Designing a nanobody against a PadR family regulator

An arginine stands out from a helix in the binding site, its positive charge next to a stretch of phenylalanine, isoleucine and methionine side chains. It belongs to the target, a PadR family transcriptional regulator from Candidatus Woesearchaeota archaeon, and the binder is a 117-residue nanobody. All structures and binding effects here come from computation and still need to be checked by experiment.

Target sequence: MNPVFDYINKMREDCNMKGFLEFQVLSMIGKRDMCGSEIRVEIGKRKGCIPSPGTVYPVLKDLNEKGLIKETKTSGKEKKYSITQKGRKELLRNKRIFLTMFKEIVS

Starting nanobody: QVQLQESGGGLVQAGGSLRLSCKASGITDDILFITWYRQAPGKERELVALIIALGGTQTVDSVKGRFTISRDNVQNTVYLEMNNLKPEDTAVYYCNAFVFEEFQFYWGQGTQVTVSS

Backbone model:
């Protein structure tokens, strides 16, 4: 068994892997304001599948309830989200945790 | 962002060797790992080899001992050396980078490897 290959294959193949998806969504919003449909399209470009609304919108709701992102006013047809300062701190914390876990897996 | 360009594919006789290259350009410091995938006709892409920014490498069991992945940091290029090639290794080979800052994958365009018996 190769746990690194298993983990990488899961990251690539599981379009609805919620723990990893939460990291992707928070990171993307940290780079620019985005709505759920933009997030789904962008992830789809990388994985060849588009995460469902039933997966992405609960992630956005959870991040919003945690105060990591906030709704912004927009002239568009869908709400956009901005990352908060709490969200930026959490993103940095999550990146450090991910790297620590990744080092354990590959060691 | 990151762009990847594969090269080095071609037609080779069974038992032969090829070296594939994956040249990365753009902001390459954010790449956590690079993988080689392959896709045979009618099949899904499969992971073949991995190189991690910290230097670790791994290959899938079916190519262990025959394929070696390596990196030249000066050239920002990752290599896949393929020895003792078999007809079942025939596929389009893609390199893929995972960019940690974005938590996203980037793909190259692919390079064809054809192994004739």
């Amino acid at each position: 068994m190769n746990p690194v290959f298993d983990y990488i294959n899961k990251m690539r193949e599981d379009c609805n892997m919620k723990g990893f998806l939460e990291f992707q969504v928070l990171s993307m919003i940290g780079k620019r304001d985005m709505c759920g449909s933009e997030i789904r399209v962008e992830i789809g470009k990388r994985k060849g599948c588009i995460p469902s609304p039933g997966t992405v919108y609960p992630v956005l709701k959870d991040l919003n309830e945690k105060g990591l992102i906030k709704e912004t006013k927009t002239s568009g047809k869908e709400k956009k989200y901005s990352i908060t300062q709490k969200g930026r701190k959490e993103l940095l914390r999550n990146k450090r945790i991910f790297l620590t876990m990744f080092k354990e897996i590959v060691s | 962002q990151v762009q990847l360009q594969e090269s080095g594919g071609g037609l080779v006789q069974a038992g032969g060797s090829l070296r594939l290259s994956c040249k990365a350009s753009g902001i390459t410091d954010d790449i956590l790992f690079i993988t080689w995938y392959r896709q045979a006709p009618g099949k899904e892409r499969e992971l073949v080899a991995l190189i991690i920014a910290l230097g670790g490498t791994q290959t899938v069991d079916s190519v262990k001992g025959r394929f070696t992945i390596s990196r030249d940091n000066v050239q920002n290029t990752v290599y896949l050396e393929m020895n003792n090639l078999k007809p079942e290794d025939t596929a389009v080979y893609y390199c893929n980078a995972f960019v940690f800052e974005e938590f996203q994958f980037y793909w190259g365009q692919g390079t064809q490897v054809t192994v004739s018996s």

Numbering runs sequentially along each chain, without an antibody scheme. In the starting model, the binder's CDR1 residues Leu32 and Phe33 meet target Phe102, while CDR2 reaches target Phe5, Ile8, Lys103 and Val106. Binder framework residues Tyr37 and Trp107 lie against the arginine, Arg12. CDR3 covers a broad target surface that includes Phe20, Phe23, Arg46 and Lys95. Each mutant is made from the best design so far, initially the starting nanobody, and is compared with it.

Q58Y+E101L ranks far worse than the starting design. Binder Gln58 hydrogen-bonds to target Asn2 and rests on Val4 and Phe5, while binder Glu101 forms a salt bridge with target Lys95. Tyrosine adds bulk and leucine removes the charge, so either could be responsible. The mutant has no reliable pose to help separate them.

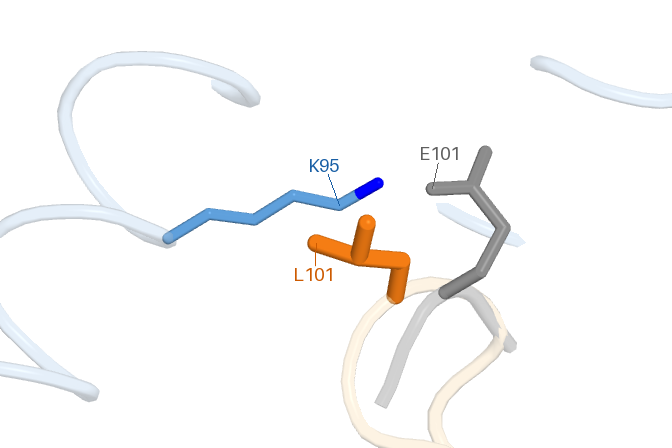
E101L is overlaid on the earlier pose, with the old side chain gray, the new one orange and target Lys95 blue. These views use one predicted model apiece and draw its polar contacts as dashes; some don't hold up in repeat predictions, and the text doesn't count them.

With F33Y, predicted binding is much weaker. Binder Phe33 sits against target Ile8 and Phe102, and the mutant cannot be placed with confidence. Tyrosine adds only a hydroxyl, which suggests that this nonpolar spot has little tolerance for extra size or polarity.

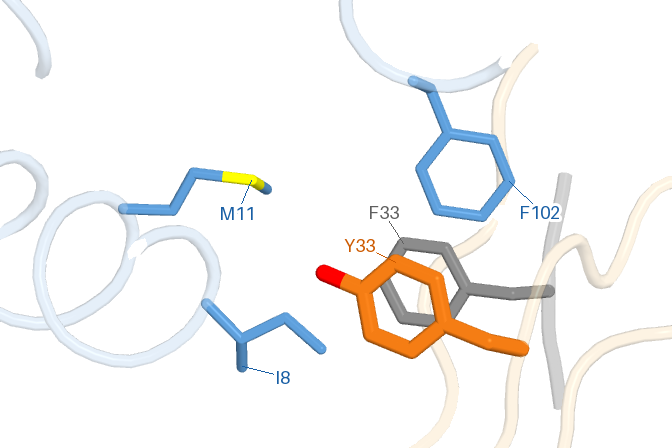
F33Y is shown with target Ile8, Met11 and Phe102.

F103M leaves predicted affinity about the same and is not kept. Binder Phe103 contacts target Phe20, Phe23, Gln24 and Phe98. Methionine keeps the aromatic partners and reaches target Lys95, but loses Gln24 and the backbone hydrogen bond to it. A flexible hydrophobic chain can apparently stand in for the ring.

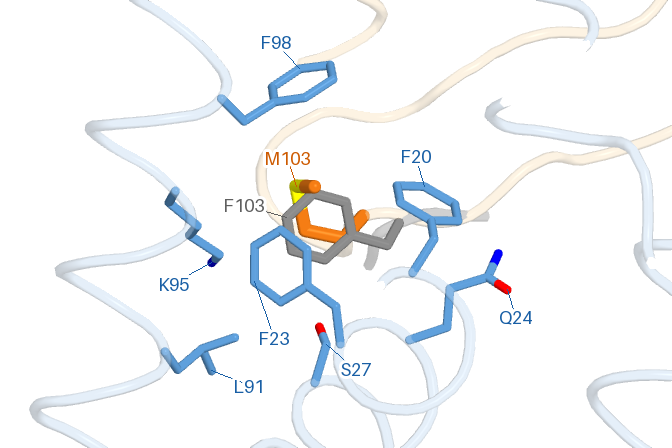
F103M is shown among target residues including Phe20, Phe23, Gln24, Lys95 and Phe98.

The modelled interaction gets weaker with F100L+F105L. Binder Phe100 lies on target Lys95, Phe98 and Leu99, and binder Phe105 on target Met11 and Arg12. The smaller leucines may cover these surfaces less fully, but the mutant's placement is uncertain and neither mutation is tested alone.

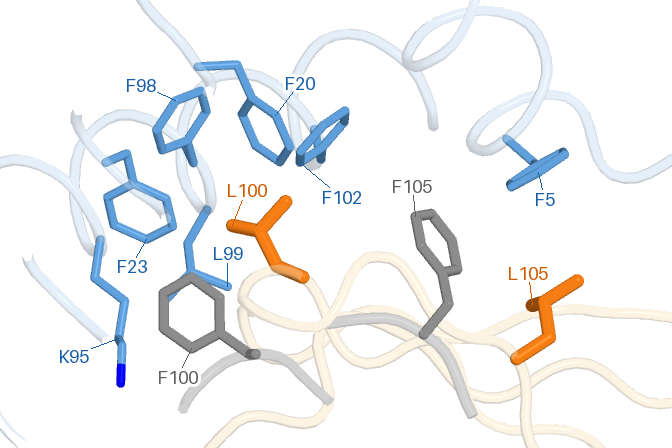
F100L+F105L is shown with target residues including Phe20, Lys95, Phe98 and Leu99.

F100W+E102N ranks better and becomes the best design so far. Binder Trp100 retains target Lys95 and Leu99 but not Phe98, and binder Asn102 only grazes target Ser27 and Lys31, where glutamate rested against the lysine. Binder Phe105 also gains target Phe20. The broad indole may suit the hydrocarbon stem of Lys95, though the credit belongs to the pair.

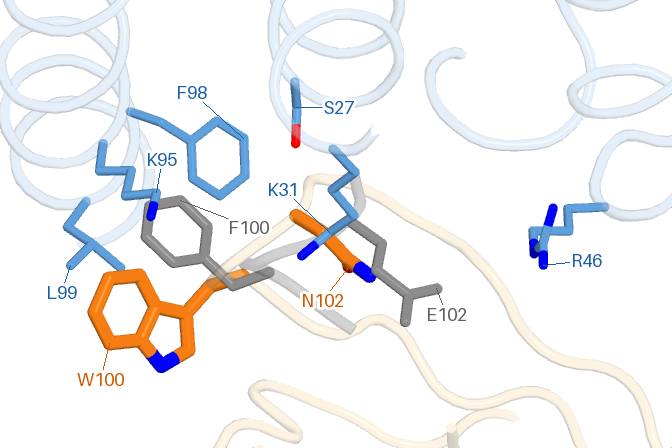
F100W+E102N is shown with target residues including Ser27, Lys31, Lys95 and Leu99.

On this background, F103I decreases predicted affinity sharply. Binder Phe103 now spans target Phe20, Phe23 and Gln24 as well as Asn94, Lys95 and Phe98. A short, branched isoleucine may be unable to bridge these groups, although the model offers no dependable pose to confirm it.

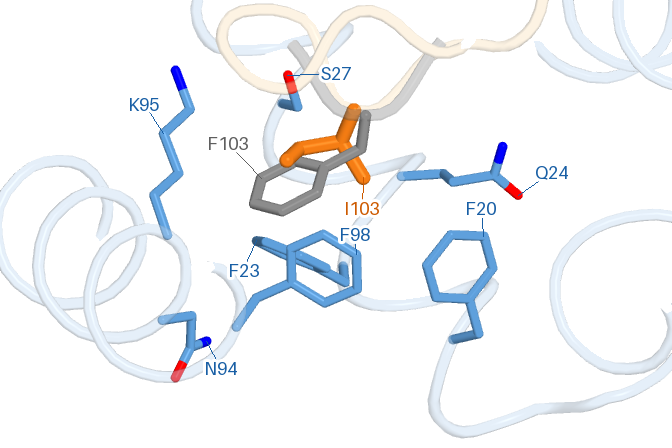
F103I is shown among target residues including Phe20, Phe23, Gln24, Asn94 and Phe98.

L32G is far inferior by the score. Binder Leu32 nestles against target Phe98, Leu99 and Phe102, whereas the mutant finds no clear position on the target. Glycine removes the hydrophobic side chain and frees the backbone, and both changes could unsettle CDR1.

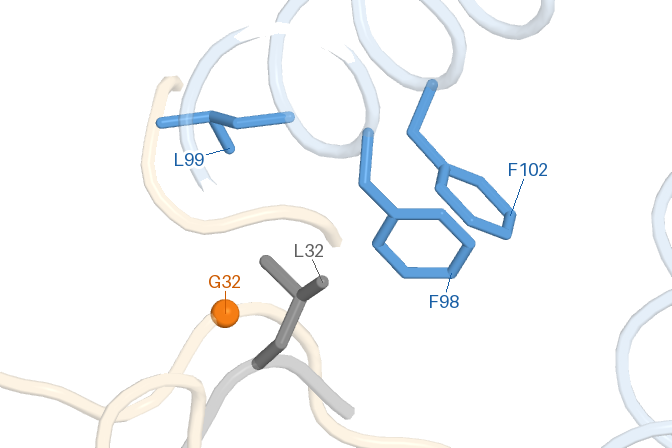
L32G is shown beside target Phe98, Leu99 and Phe102.

F33W makes the modelled interaction much weaker. In the best design so far, binder Phe33 fits among target Ile8, Met11 and Phe102. The mutant's contacts cannot be assigned reliably, but a plausible reading is that the fused rings of tryptophan are too large for this space.

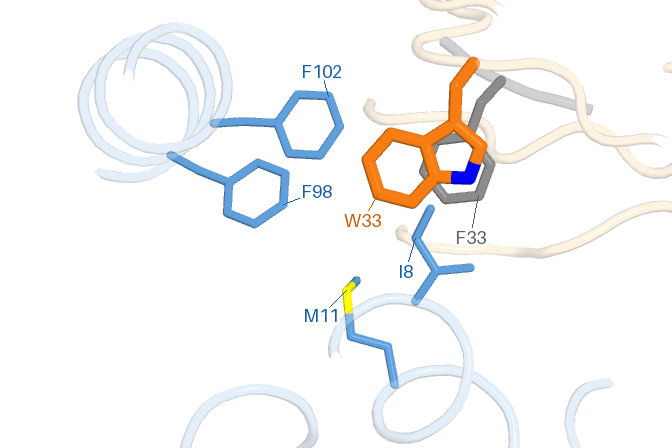
F33W is shown with target Ile8, Met11, Phe98 and Phe102.

Predicted affinity increases with L32I, and the mutation is carried forward. Binder Ile32 keeps target Phe98 and Leu99 but gives up Phe102. Target Lys95 trades its salt bridge with binder Glu101 for one with Asp30, binder Trp100 shifts from target Leu99 to Asn94, and binder Leu47 picks up target Ile8. Branching closer to the backbone may reseat the loops, so the benefit could lie in these surrounding changes.

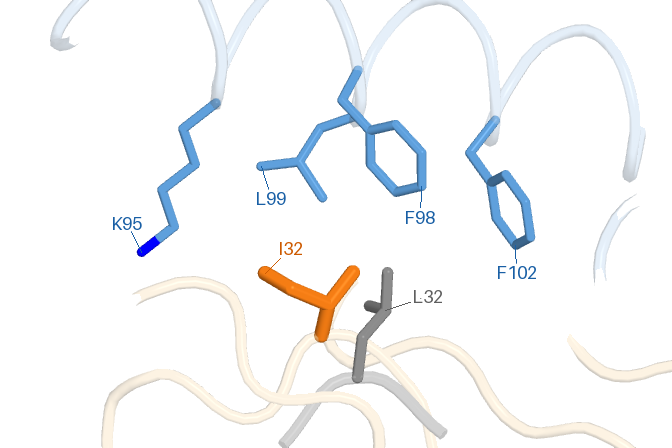
L32I is shown beside target Lys95, Phe98, Leu99 and Phe102.

F103I, tried again with Ile32 in place, ranks better and is kept. Before the mutation, binder Phe103 touches target Phe20, Phe23, Gln24 and Ser27, and no longer reaches Asn94, Lys95 or Phe98. Isoleucine retains Phe20 and Gln24. With no gap to bridge, a compact side chain may now suffice, though the contacts do not explain why it is preferred. The same mutation can thus have opposite effects in designs that differ by a single residue.

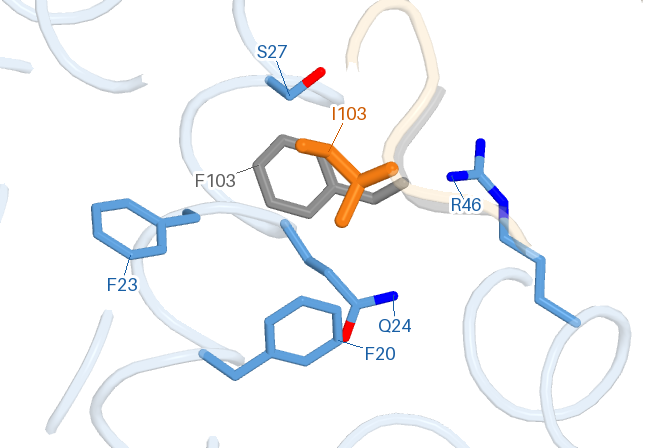
F103I is shown with target Phe20, Phe23, Gln24, Ser27 and Arg46.

Predicted binding is far weaker with G56V. Binder Gly56 has no consistent target partner, while valine reaches target Val106. Binder Leu54 also gains target Lys103, and binder Glu101 a backbone hydrogen bond to target Ser27. These additions do not account for the loss, and CDR2 may need a backbone shape that glycine adopts more easily.

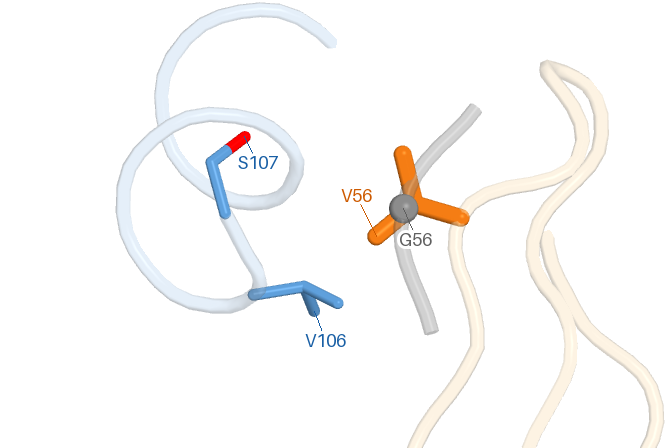
G56V is shown next to target Val106 and Ser107.

I103R ranks far worse. Binder Ile103 rests on target Phe20 and Gln24, but the mutant sits on the target differently, with its arginine just brushing target Ile97. A long, charged side chain probably fits poorly into the largely nonpolar patch around Phe20.

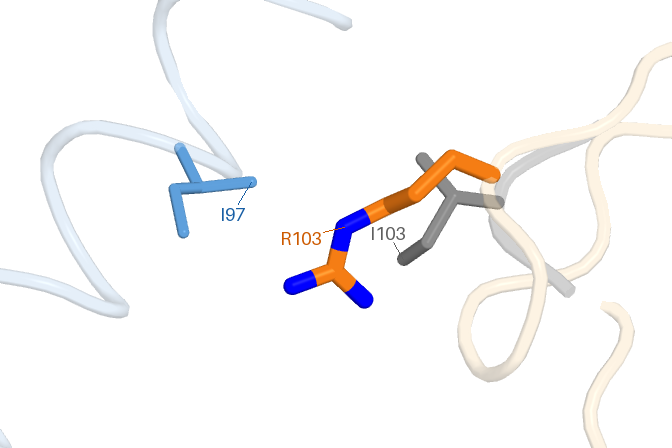
I103R is shown near target Ile97, with the old binder overlaid on the new pose.

I52P+Q104L brings a large decrease in predicted affinity. Binder Ile52 lies against target Phe102 and Val106, which proline hardly reaches. Binder Leu104 stays on target Arg46 but cannot make glutamine's hydrogen bond. Elsewhere, binder Phe33 loses target Met11 and binder Leu50 loses target Phe5, while binder Ile32 and Asn102 gain contacts. Either poorer packing or the missing hydrogen bond could contribute.

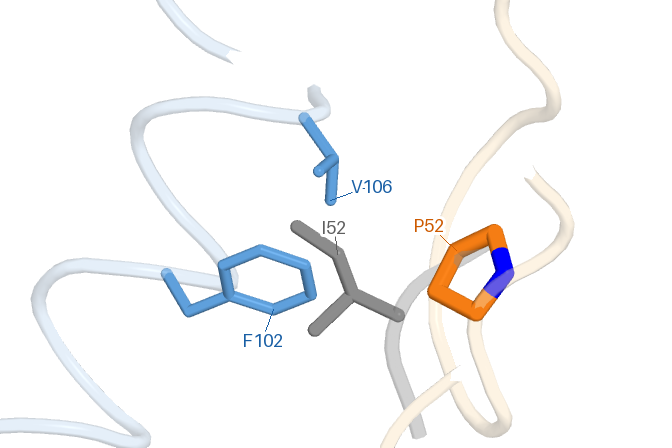
I52P is shown beside target Phe102 and Val106.

F33S+Q58T is greatly inferior by the score and yields no trustworthy pose. Serine removes the binder ring seated among target Ile8, Met11 and Phe102. Threonine may be too short to reproduce the hydrogen bonds from binder Gln58 to target Asn2 and the Val106 backbone. The sensitivity of position 33 makes serine a suspect, but the effects are not separated.

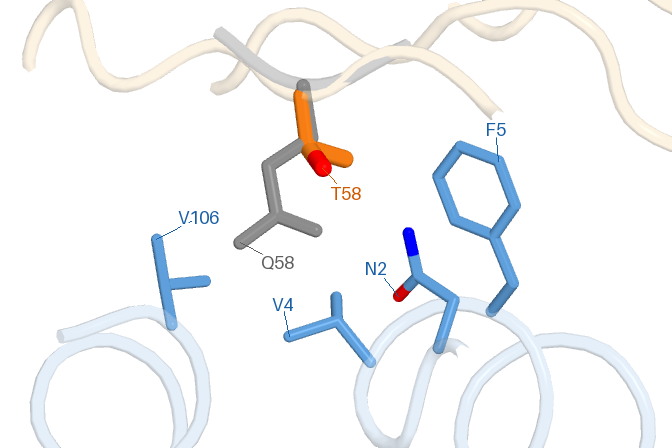
Q58T is overlaid on the earlier pose, with target Asn2, Val4, Phe5 and Val106.

With D29E+L54F, the modelled interaction gets much weaker. Binder position 29 makes no lasting contact in either form. At binder position 54, leucine touches target Leu99, whereas phenylalanine lies on Phe102, Lys103 and Val106. Binder Ile52 loses target Phe102, binder Asp30 loses its salt bridge to target Lys95, and binder Trp100 returns from target Asn94 to Leu99. The new ring may gain its contacts at the expense of other binder residues, although D29E could also matter.

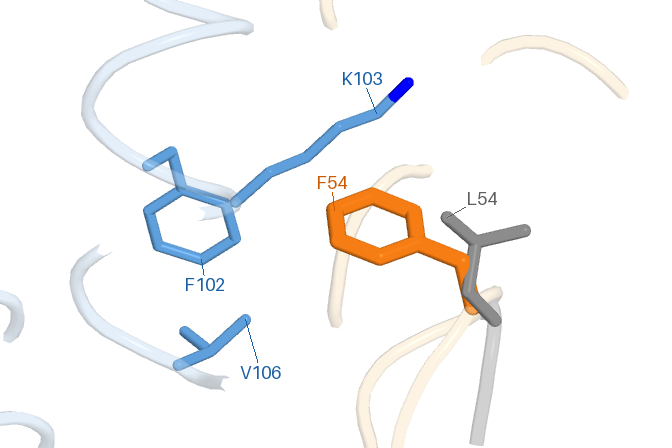
L54F is shown with target Phe102, Lys103 and Val106, with the old binder overlaid on the new pose.

F33W, repeated in the design carrying Ile32 and Ile103, again ranks far worse. This time there is a pose to inspect: binder Trp33 keeps target Ile8, Met11 and Phe102 and adds target Phe98. Touching more of the target does not ensure a better fit, and the larger ring may crowd the site.

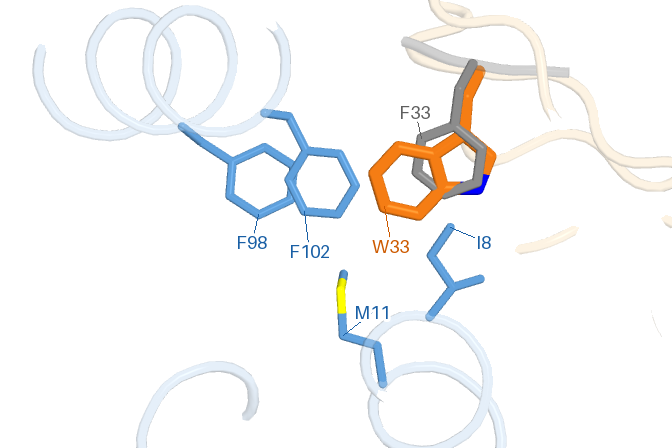
F33W is shown among target Ile8, Met11, Phe98 and Phe102.

Predicted binding is stronger with L54D+T59F, and both mutations are kept. Where binder Leu54 touched target Leu99, aspartate lies against target Lys103 and forms a salt bridge with it. Binder position 59 only skims target Asn2 and Phe5, before and after. Binder Ile103 gains a backbone hydrogen bond to target Gln24, and binder Gln58 loses target Val4. The charge pair is an appealing explanation, but no mutant isolates it.

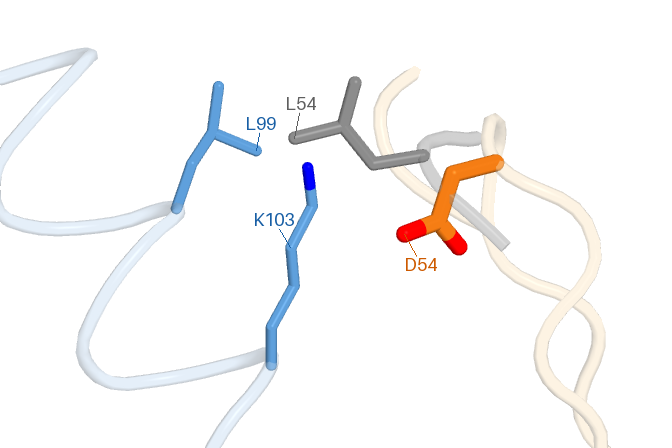
L54D is shown beside target Leu99 and Lys103.

I32Y+L50S lowers predicted affinity steeply and leaves the pose unresolved. Binder Ile32 rests on target Leu99, and binder Leu50 on target Ile8. Tyrosine may overfill the first site, while the small, polar serine may leave the second uncovered.

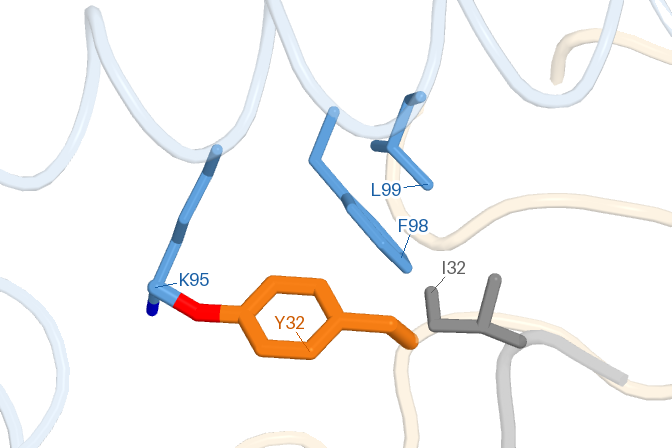
I32Y is shown with target Lys95, Phe98 and Leu99.

L50H ranks far worse than the best design so far. Binder Leu50 makes an aliphatic contact with target Ile8, and the histidine mutant has no convincing placement. A polar, rigid imidazole is probably a poor match for this hydrophobic helix face.

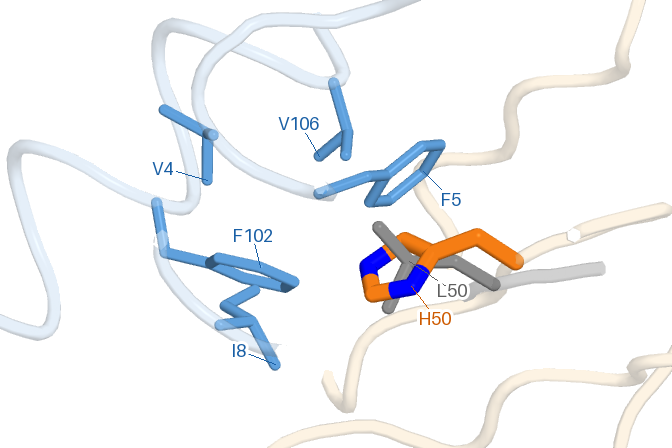
L50H is shown with target Val4, Phe5, Ile8, Phe102 and Val106.

The best design overall carries L32I+L54D+T59F+F100W+E102N+F103I. It ranks far better than the starting nanobody, and its interface is predicted with confidence.

Final nanobody: QVQLQESGGGLVQAGGSLRLSCKASGITDDIIFITWYRQAPGKERELVALIIADGGTQFVDSVKGRFTISRDNVQNTVYLEMNNLKPEDTAVYYCNAFVWENIQFYWGQGTQVTVSS

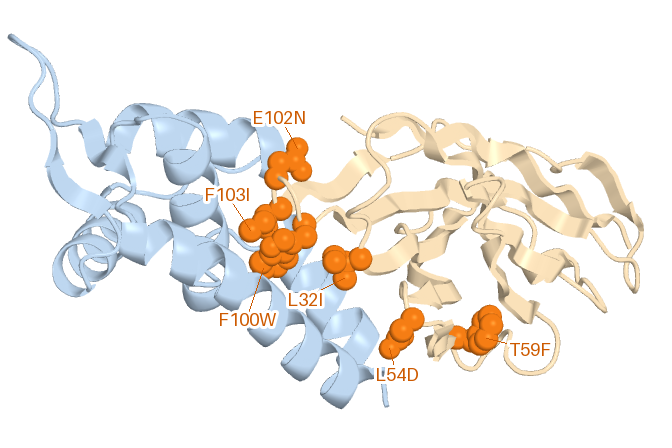
The final complex is shown with the target pale blue, the binder pale orange and the side chains that differ from the start as orange spheres.

Against this target, the predictions favor a hydrophobic centre built from closely fitted side chains. Binder position 33 prefers phenylalanine against target Ile8, Met11 and Phe102, and position 32 prefers a medium aliphatic residue, especially isoleucine, against target Leu99. Binder Leu50 and Ile52 extend this surface over target Ile8 and Val106. In CDR3, Trp100 lies on target Phe23, Asn94, Lys95 and Phe98. Binder position 103 suits a hydrophobic residue facing target Phe20, with the best shape depending on the rest of the design.

Around that centre, the favored model pairs binder Asp30, Asp54 and Glu101 with target Lys95, Lys103 and Lys31, respectively. It also keeps binder Tyr37, Phe105 and Trp107 around target Arg12, and hydrogen bonds from binder Gln58 and Gln104 to the target's Val106 backbone and Arg46, though none of these is tested individually. The predictions argue against enlarging Phe33, stripping the side chain from position 32, placing polar residues at 50 or arginine at 103, and replacing Gly56 with valine.